Fitting a nanobody to a DUF309 protein from Mameliella

The surface our nanobody covers on this DUF309 domain-containing protein is mostly helical, with leucine, isoleucine and phenylalanine side chains lying among acidic ones.

The target sequence: MTPDDLAESAAFRHGLFYLETGFFWEAHEALEPVWMALPDESAERRFVQALIQTANALLKDRMNRPRAVRRICMIARDLLPAARDVTIMGVEAGAIHAILDSLEVESEYEI

The starting nanobody: DVQLVESGGGLVNPGGSLRLSCAASGRTDRTNAMGWFRQAPGKEREFVVAISWLGSTHDAVSLEGRFTISRDNAKNTVYLQINSLRPEDTAVYYCASIKPRGPSGLWDPSDVDYWGQGTLVTVSS

A model of the two together, with the target as the first chain:
């Protein structure tokens, strides 16, 4: 399957919807096979992995685990393109960067 | 401590356009959608359009694509562009922070965490 085919897949669309609506465990479950099917070393594979890690960070935040949140946000940020105006598989990287920014700001007040 | 402040309302001619703004301050649930509802005199508050935190937009089918939402994350602001205005669009327009529900994405007033105070749009007949 090509990255374009996977972007139209039910699994990817469900994964995005779950992520959008706060169903983070379900988002991870739906996105994992999409990630596995994407070409190694592709920007798309790195990006879907970043989406999975963002779901994990949001789940850990819900569980009040701020150290885990910070560590997962670092992993997710490293997987994202640095440019915020890049769109991969129909998702703007800036939206993901913004949610990670929000999670990291909140974890900084832990003293 | 969340505040939503609308601006941009006013009197417009039929067929005209208007852009409303909603600036947010304070902390909302970071995965809430932001959107717009409206209430015409003697009617219930109805959904207009929303944008998710991922950037997906959802609009009321009856509005025929005349209402477009956008977001400026740097300013924590959402905008409502209203085109081809009609007298029936006359209403108070409310900005809202909306908790999305289920796969259907129901956009009901009971799902709103925070409302703005509203801005009046009047379309002359």
């Amino acid at each position: 399957m090509t990255p374009d085919d996977l972007a139209e897949s039910a699994a990817f669309r469900h994964g995005l919807f779950y992520l959008e609506t706060g169903f983070f465990w379900e988002a991870h479950e739906a996105l994992e096979p999409v990630w596995m099917a994407l070409p190694d070393e592709s920007a798309e594979r790195r990006f879907v992995q970043a989406l999975i890690q963002t779901a994990n960070a949001l789940l850990k935040d819900r569980m009040n685990r701020p150290r885990a949140v910070r560590r997962i946000c670092m992993i997710a940020r490293d997987l994202l393109p640095a440019a915020r105006d890049v769109t991969i598989m129909g998702v703007e990287a800036g939206a993901i960067h913004a949610i990670l920014d929000s999670l990291e700001v909140e974890s900084e007040y832990e003293i | 401590d969340v505040q939503l402040v609308e601006s941009g309302g006013g009197l417009v001619n039929p067929g005209g356009s208007l852009r409303l703004s909603c600036a947010a301050s304070g902390r909302t649930d970071r995965t809430n959608a932001m959107g717009w509802f409206r209430q015409a005199p003697g009617k219930e508050r109805e959904f207009v359009v929303a944008i998710s935190w991922l950037g997906s937009t959802h609009d009321a089918v009856s509005l025929e694509g005349r209402f477009t939402i956008s977001r400026d994350n740097a300013k924590n602001t959402v905008y409502l562009q209203i085109n081809s205005l009609r007298p029936e669009d006359t209403a108070v327009y409310y900005c809202a922070s909306i908790k999305p529900r289920g796969p259907s994405g129901l956009w009901d007033p009971s799902d709103v965490d925070y409302w703005g105070q509203g801005t009046l749009v009047t379309v002359s007949s």

Every structure and outcome here is a computed prediction, unverified by measurement. Numbering is sequential along each chain, with no antibody scheme. Each variant is made from and compared with the template, our best design so far. Residues are the binder's unless attributed to the target.

1. What do T31F in CDR1 and H58S in CDR2 do to complex formation? Prediction: they disfavour it. T31 only grazes target E20, F24, L58 and I99, and H58 grazes target E20. The variant cannot be placed reliably, and such faint contacts do not explain the loss. We keep the starting design.

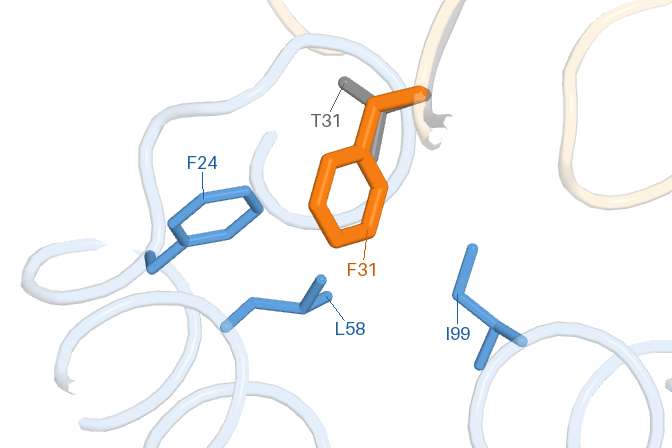
T31F laid onto the template's pose near target F24, L58 and I99, with the old side chain gray, the new one orange and target residues blue. The close-ups each come from a single predicted structure, whose polar contacts are dashed; a bond that most other predictions lack is treated as absent in the text.

2. Are T31A and L54S likely to strengthen binding? Prediction: no, they probably weaken it. L54 in CDR2 rests against target L16, L19 and E20. No dependable pose emerges, but small, polar serine is plausibly a poor partner for those leucines, and T31A may contribute too. Neither is kept.

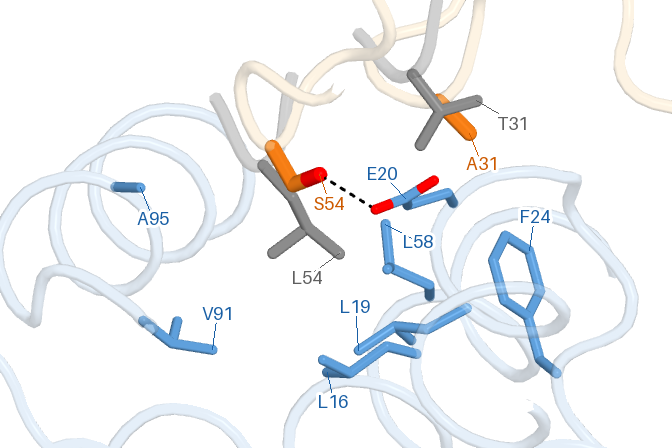
L54S and T31A with target L16, L19, E20, F24 and L58.

3. Would S52Y in CDR2 with P103F in CDR3 improve our hit? Prediction: yes, an improvement. Y52 gives up serine's hydrogen bond to target E20 and lies against target E20 and T21, while the backbones of L54, G55 and S56 gain hydrogen bonds to that glutamate. F103 has no steady contact, whereas proline met target F17. R30 loses its salt bridge to target D61, its packing against target I99 and its hydrogen bond to target S102. The new backbone bonds may outweigh these losses. Both replacements enter the template.

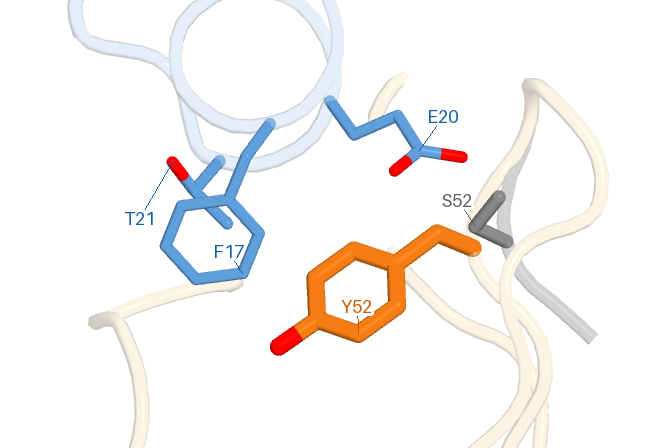
S52Y with target F17, E20 and T21.

4. Should a variant with R30N in CDR1 and P100Y in CDR3 bind worse than the template? Prediction: yes, far worse. R30 now just brushes target A98, I99 and S102, while P100 sits against target T21. Tyrosine may fit poorly where compact, rigid proline shapes the loop, though the variant's placement is uncertain. The template stands.

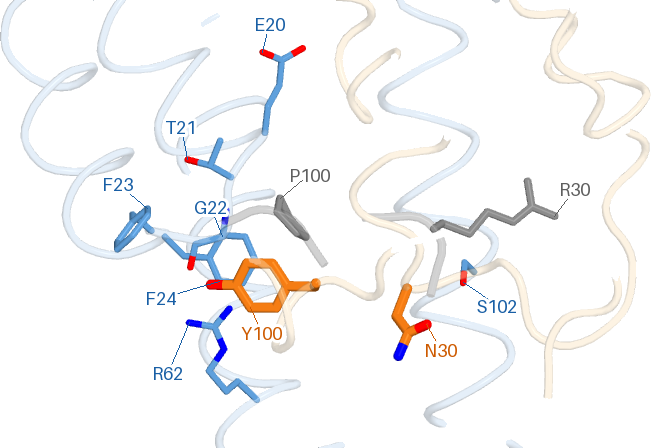
P100Y and R30N laid onto the template's pose near target T21, F23 and S102.

5. How does complex formation respond to S56V in CDR2 and G102V in CDR3? Prediction: it is strongly disfavoured. S56 hydrogen-bonds to target E20 through both backbone and side chain, and G102 skims target F17 and T21. Valine lacks serine's hydroxyl and glycine's flexibility. Either could matter, but we have no reliable pose to inspect, and keep neither.

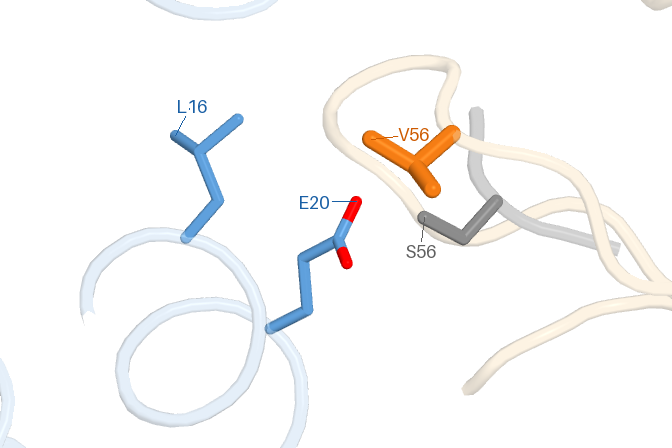
S56V with target L16 and E20.

6. Are L54K and S56R likely to tighten binding? Prediction: no, they probably weaken it greatly. Positive charges near target E20 sound attractive, but L54 and S56 already hydrogen-bond to it, and L54 also covers target L19. Long, charged side chains may upset that close fit. The variant finds no convincing pose and is dropped.

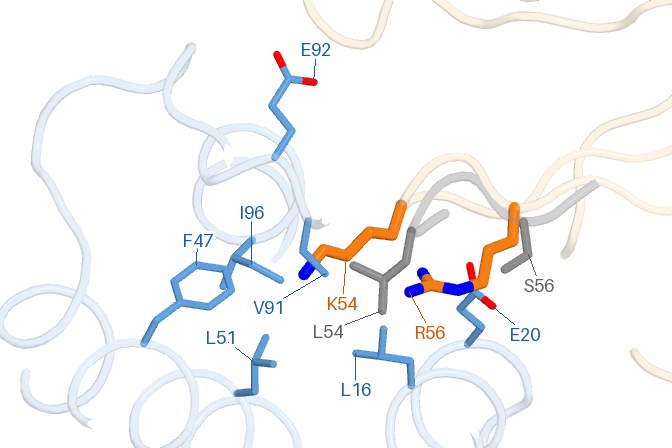
L54K and S56R laid onto the template's pose near target L16, E20 and E92.

7. Would swapping the template for the R30L and W53V variant help? Prediction: no, a large setback, with no trustworthy pose. R30 makes only glancing contact, but W53 in CDR2 lies against target L19, E20, I96 and I99 and hydrogen-bonds to the target L19 backbone. Valine has neither that reach nor the ring NH, a plausible cost.

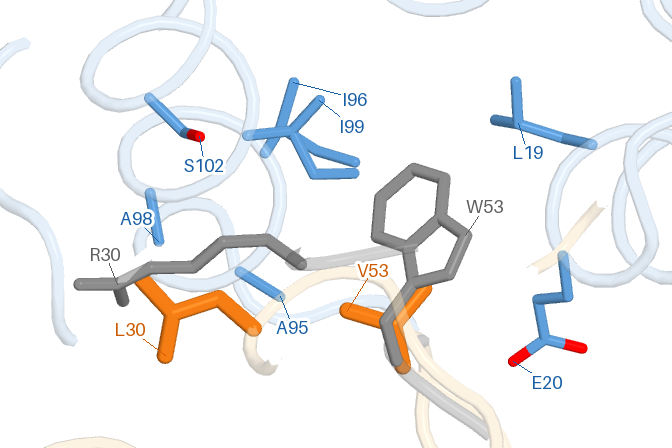
W53V and R30L with target L19, E20, I96, I99 and S102.

8. Should we expect poorer binding from Y52I with G55A? Prediction: yes, far poorer. Y52 leans on target E20 and T21, and the G55 backbone bonds to target E20. The new geometry is unresolved, but a branched isoleucine or alanine's added methyl could distort CDR2 around the glutamate. The template is unchanged.

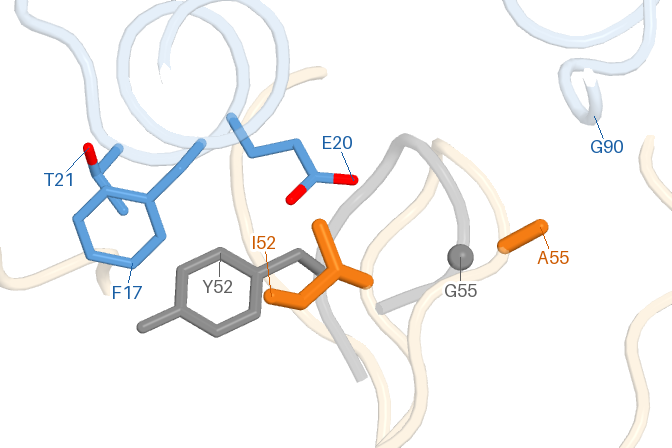
Y52I and G55A with target F17, E20 and T21.

9. What happens to complex formation with H58F and P100D? Prediction: it is heavily disfavoured. H58 hardly reaches target F17, while P100 rests on target T21. Aspartate would loosen the loop and bring negative charge near target E20, although without a credible pose this remains conjecture. Both are discarded.

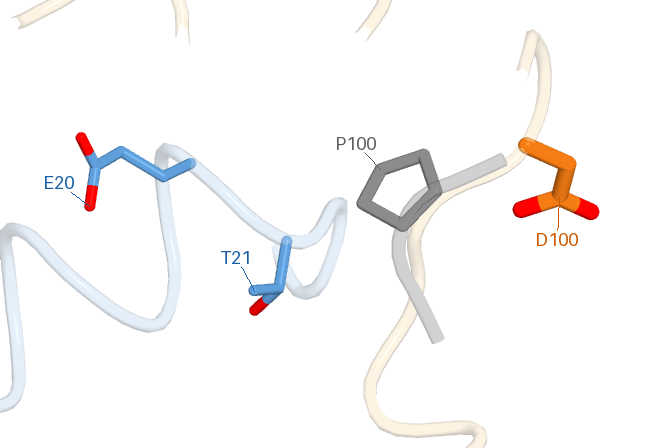
P100D laid onto the template's pose near target E20 and T21.

10. Is T28N in CDR1, together with S56M, likely to strengthen binding? Prediction: no, it probably weakens it. Position 28 has no lasting target contact before or after. M56 keeps the backbone bond to target E20 and lies against target F17 and E20, but the side-chain hydrogen bond is gone. The added packing seems not to repay that loss, so the template stays.

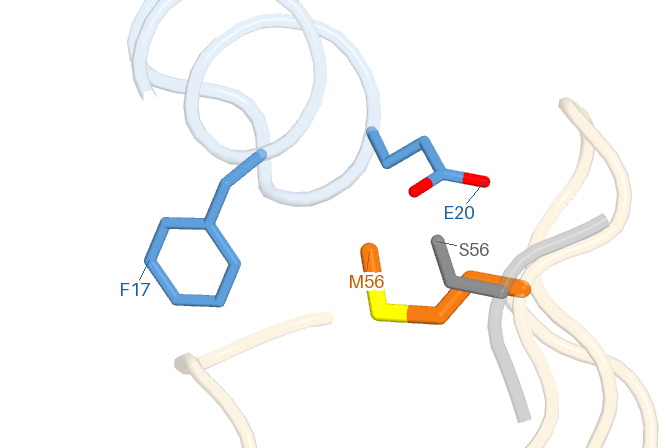
S56M with target F17 and E20.

11. Would R30W and T31R give us a better hit? Prediction: yes, a large improvement. Where R30 only skimmed the surface, W30 settles against target L58 and I99 and hydrogen-bonds to target S102. R31 trades threonine's contact with target L58 for a salt bridge to target E106. W53 leaves target L19 and E20 to rest on target A95 and bond to its backbone, while L54 gains target I96. An aromatic ring beside a positive charge appears to suit this hydrophobic patch and its acidic edge, though we cannot apportion the credit. Both join the template.

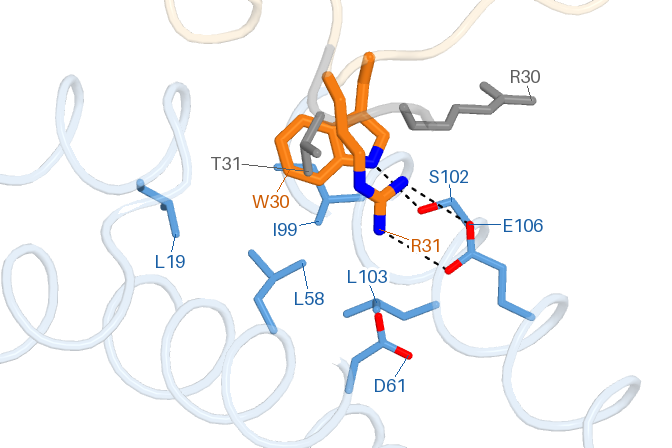
R30W and T31R with target L58, I99, S102 and E106.

12. Should L54V with S56E bind worse than this new template? Prediction: yes, much worse. L54 spans target L19, E20 and I96, while S56 touches target F17 and bonds to target E20. Valine may fall short, and glutamate may repel the target's own, but the variant has no settled pose to confirm either.

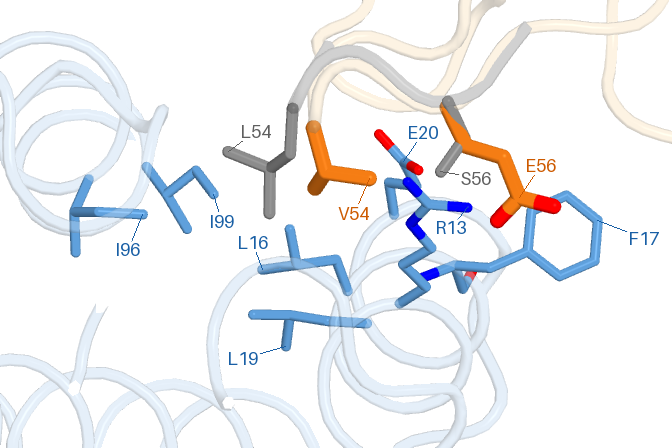
L54V and S56E laid onto the template's pose near target F17, L19, E20 and I96.

13. How do L54I and S56G affect complex formation? Prediction: they strongly disfavour it. Isoleucine is as hydrophobic as leucine but branches nearer the backbone, which here bonds to target E20. Glycine removes the hydroxyl that holds the same residue. Either might unsettle the loop, though the new contacts are unknown. We keep the template.

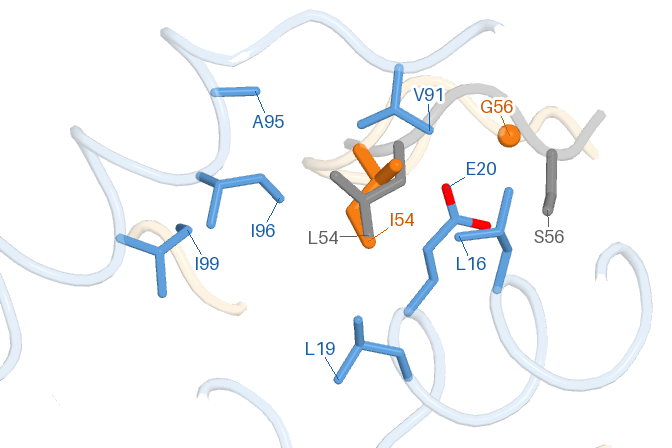
L54I and S56G with target L19, E20 and I96.

14. Is stronger binding likely with G55Y and S56F? Prediction: no, it is probably far weaker. Both small residues hydrogen-bond to target E20, and two aromatic rings could crowd this turn while removing serine's hydroxyl. The variant cannot be positioned with confidence and is set aside.

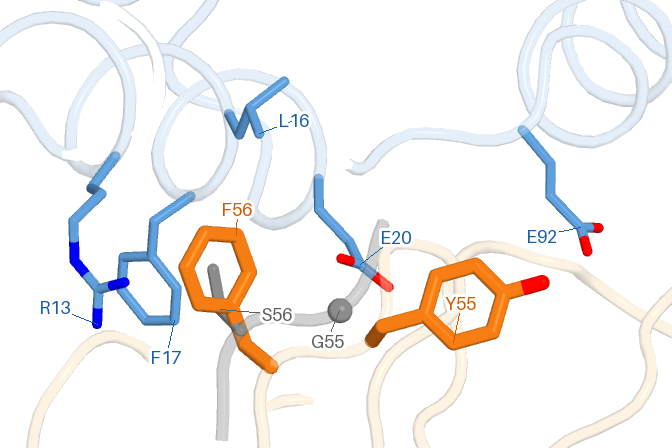
S56F and G55Y with target R13, L16, F17 and E20.

15. Would moving to R31I and F103D improve on the template? Prediction: no, a setback. I31 meets target L58 and I99 but forfeits the salt bridge to target E106. F103 by now rests on target F17, whereas D103 only brushes target F23. The pose shifts: W30 exchanges target L58 and S102 for target A98, Y52 loses target F17, and W53 regains target L19 and E20. The new packing apparently fails to compensate.

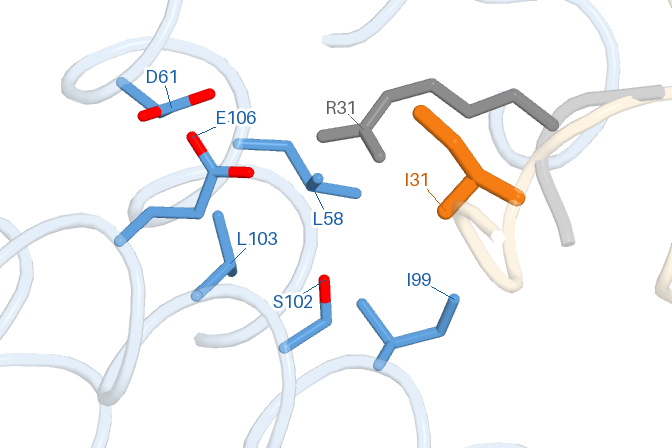
R31I with target L58, I99 and E106.

16. Should Y52I with W53A bind less well than the template? Prediction: yes, far less well. Y52 covers target F17, E20 and T21, while W53 lies on target A95 and I99 and bonds to the former's backbone. No reliable pose results, but removing both rings probably strips away much of this packing.

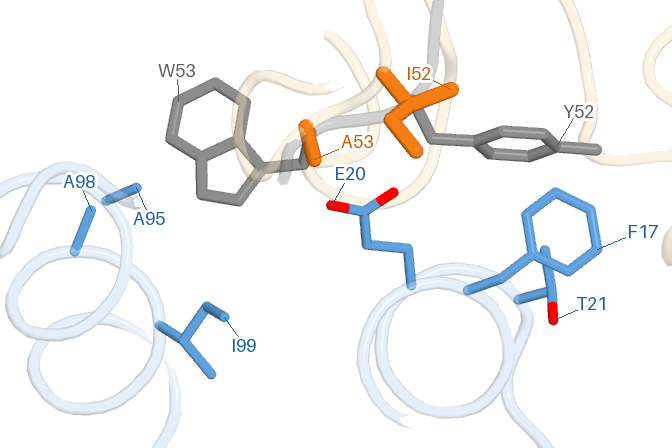
W53A and Y52I with target F17, E20, T21, A95 and I99.

The best design is variant 11, carrying R30W, T31R, S52Y and P103F. It is predicted to bind far better than the start, with moderate confidence in its modelled interface.

Its sequence: DVQLVESGGGLVNPGGSLRLSCAASGRTDWRNAMGWFRQAPGKEREFVVAIYWLGSTHDAVSLEGRFTISRDNAKNTVYLQINSLRPEDTAVYYCASIKPRGFSGLWDPSDVDYWGQGTLVTVSS

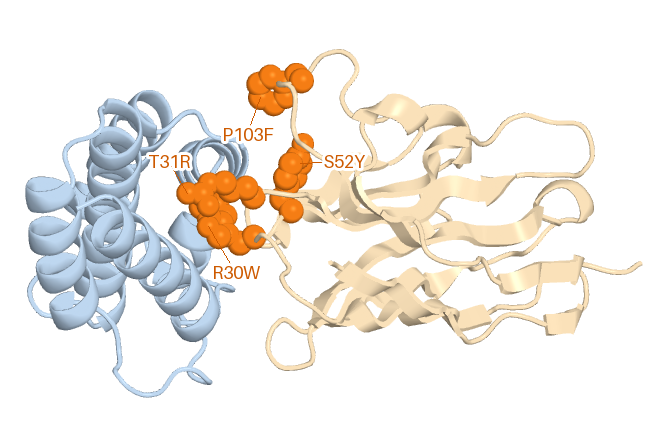
The whole final complex, with the target pale blue, the binder pale orange and side chains that differ from the start as orange spheres.

So what does this target want? Since replacements come in pairs, each position's preference is an inference. The predictions favour a CDR2 turn of L54, G55 and S56 that holds target E20 through backbone hydrogen bonds and a small hydroxyl, with the leucine reaching target L19 and I96. They favour aromatic rings alongside: Y52 over target F17, E20 and T21, and W53 against target A95 and I99. In CDR1 they favour tryptophan at 30 for target L58, I99 and S102, and a positive charge at 31 for target E106. In CDR3 they support keeping P100 and, tentatively, F103 against target F17. They advise against shrinking the rings at 52 and 53, putting acidic residues at 100 or 103, and bringing charge, bulk or branching near the backbone into positions 54 to 56.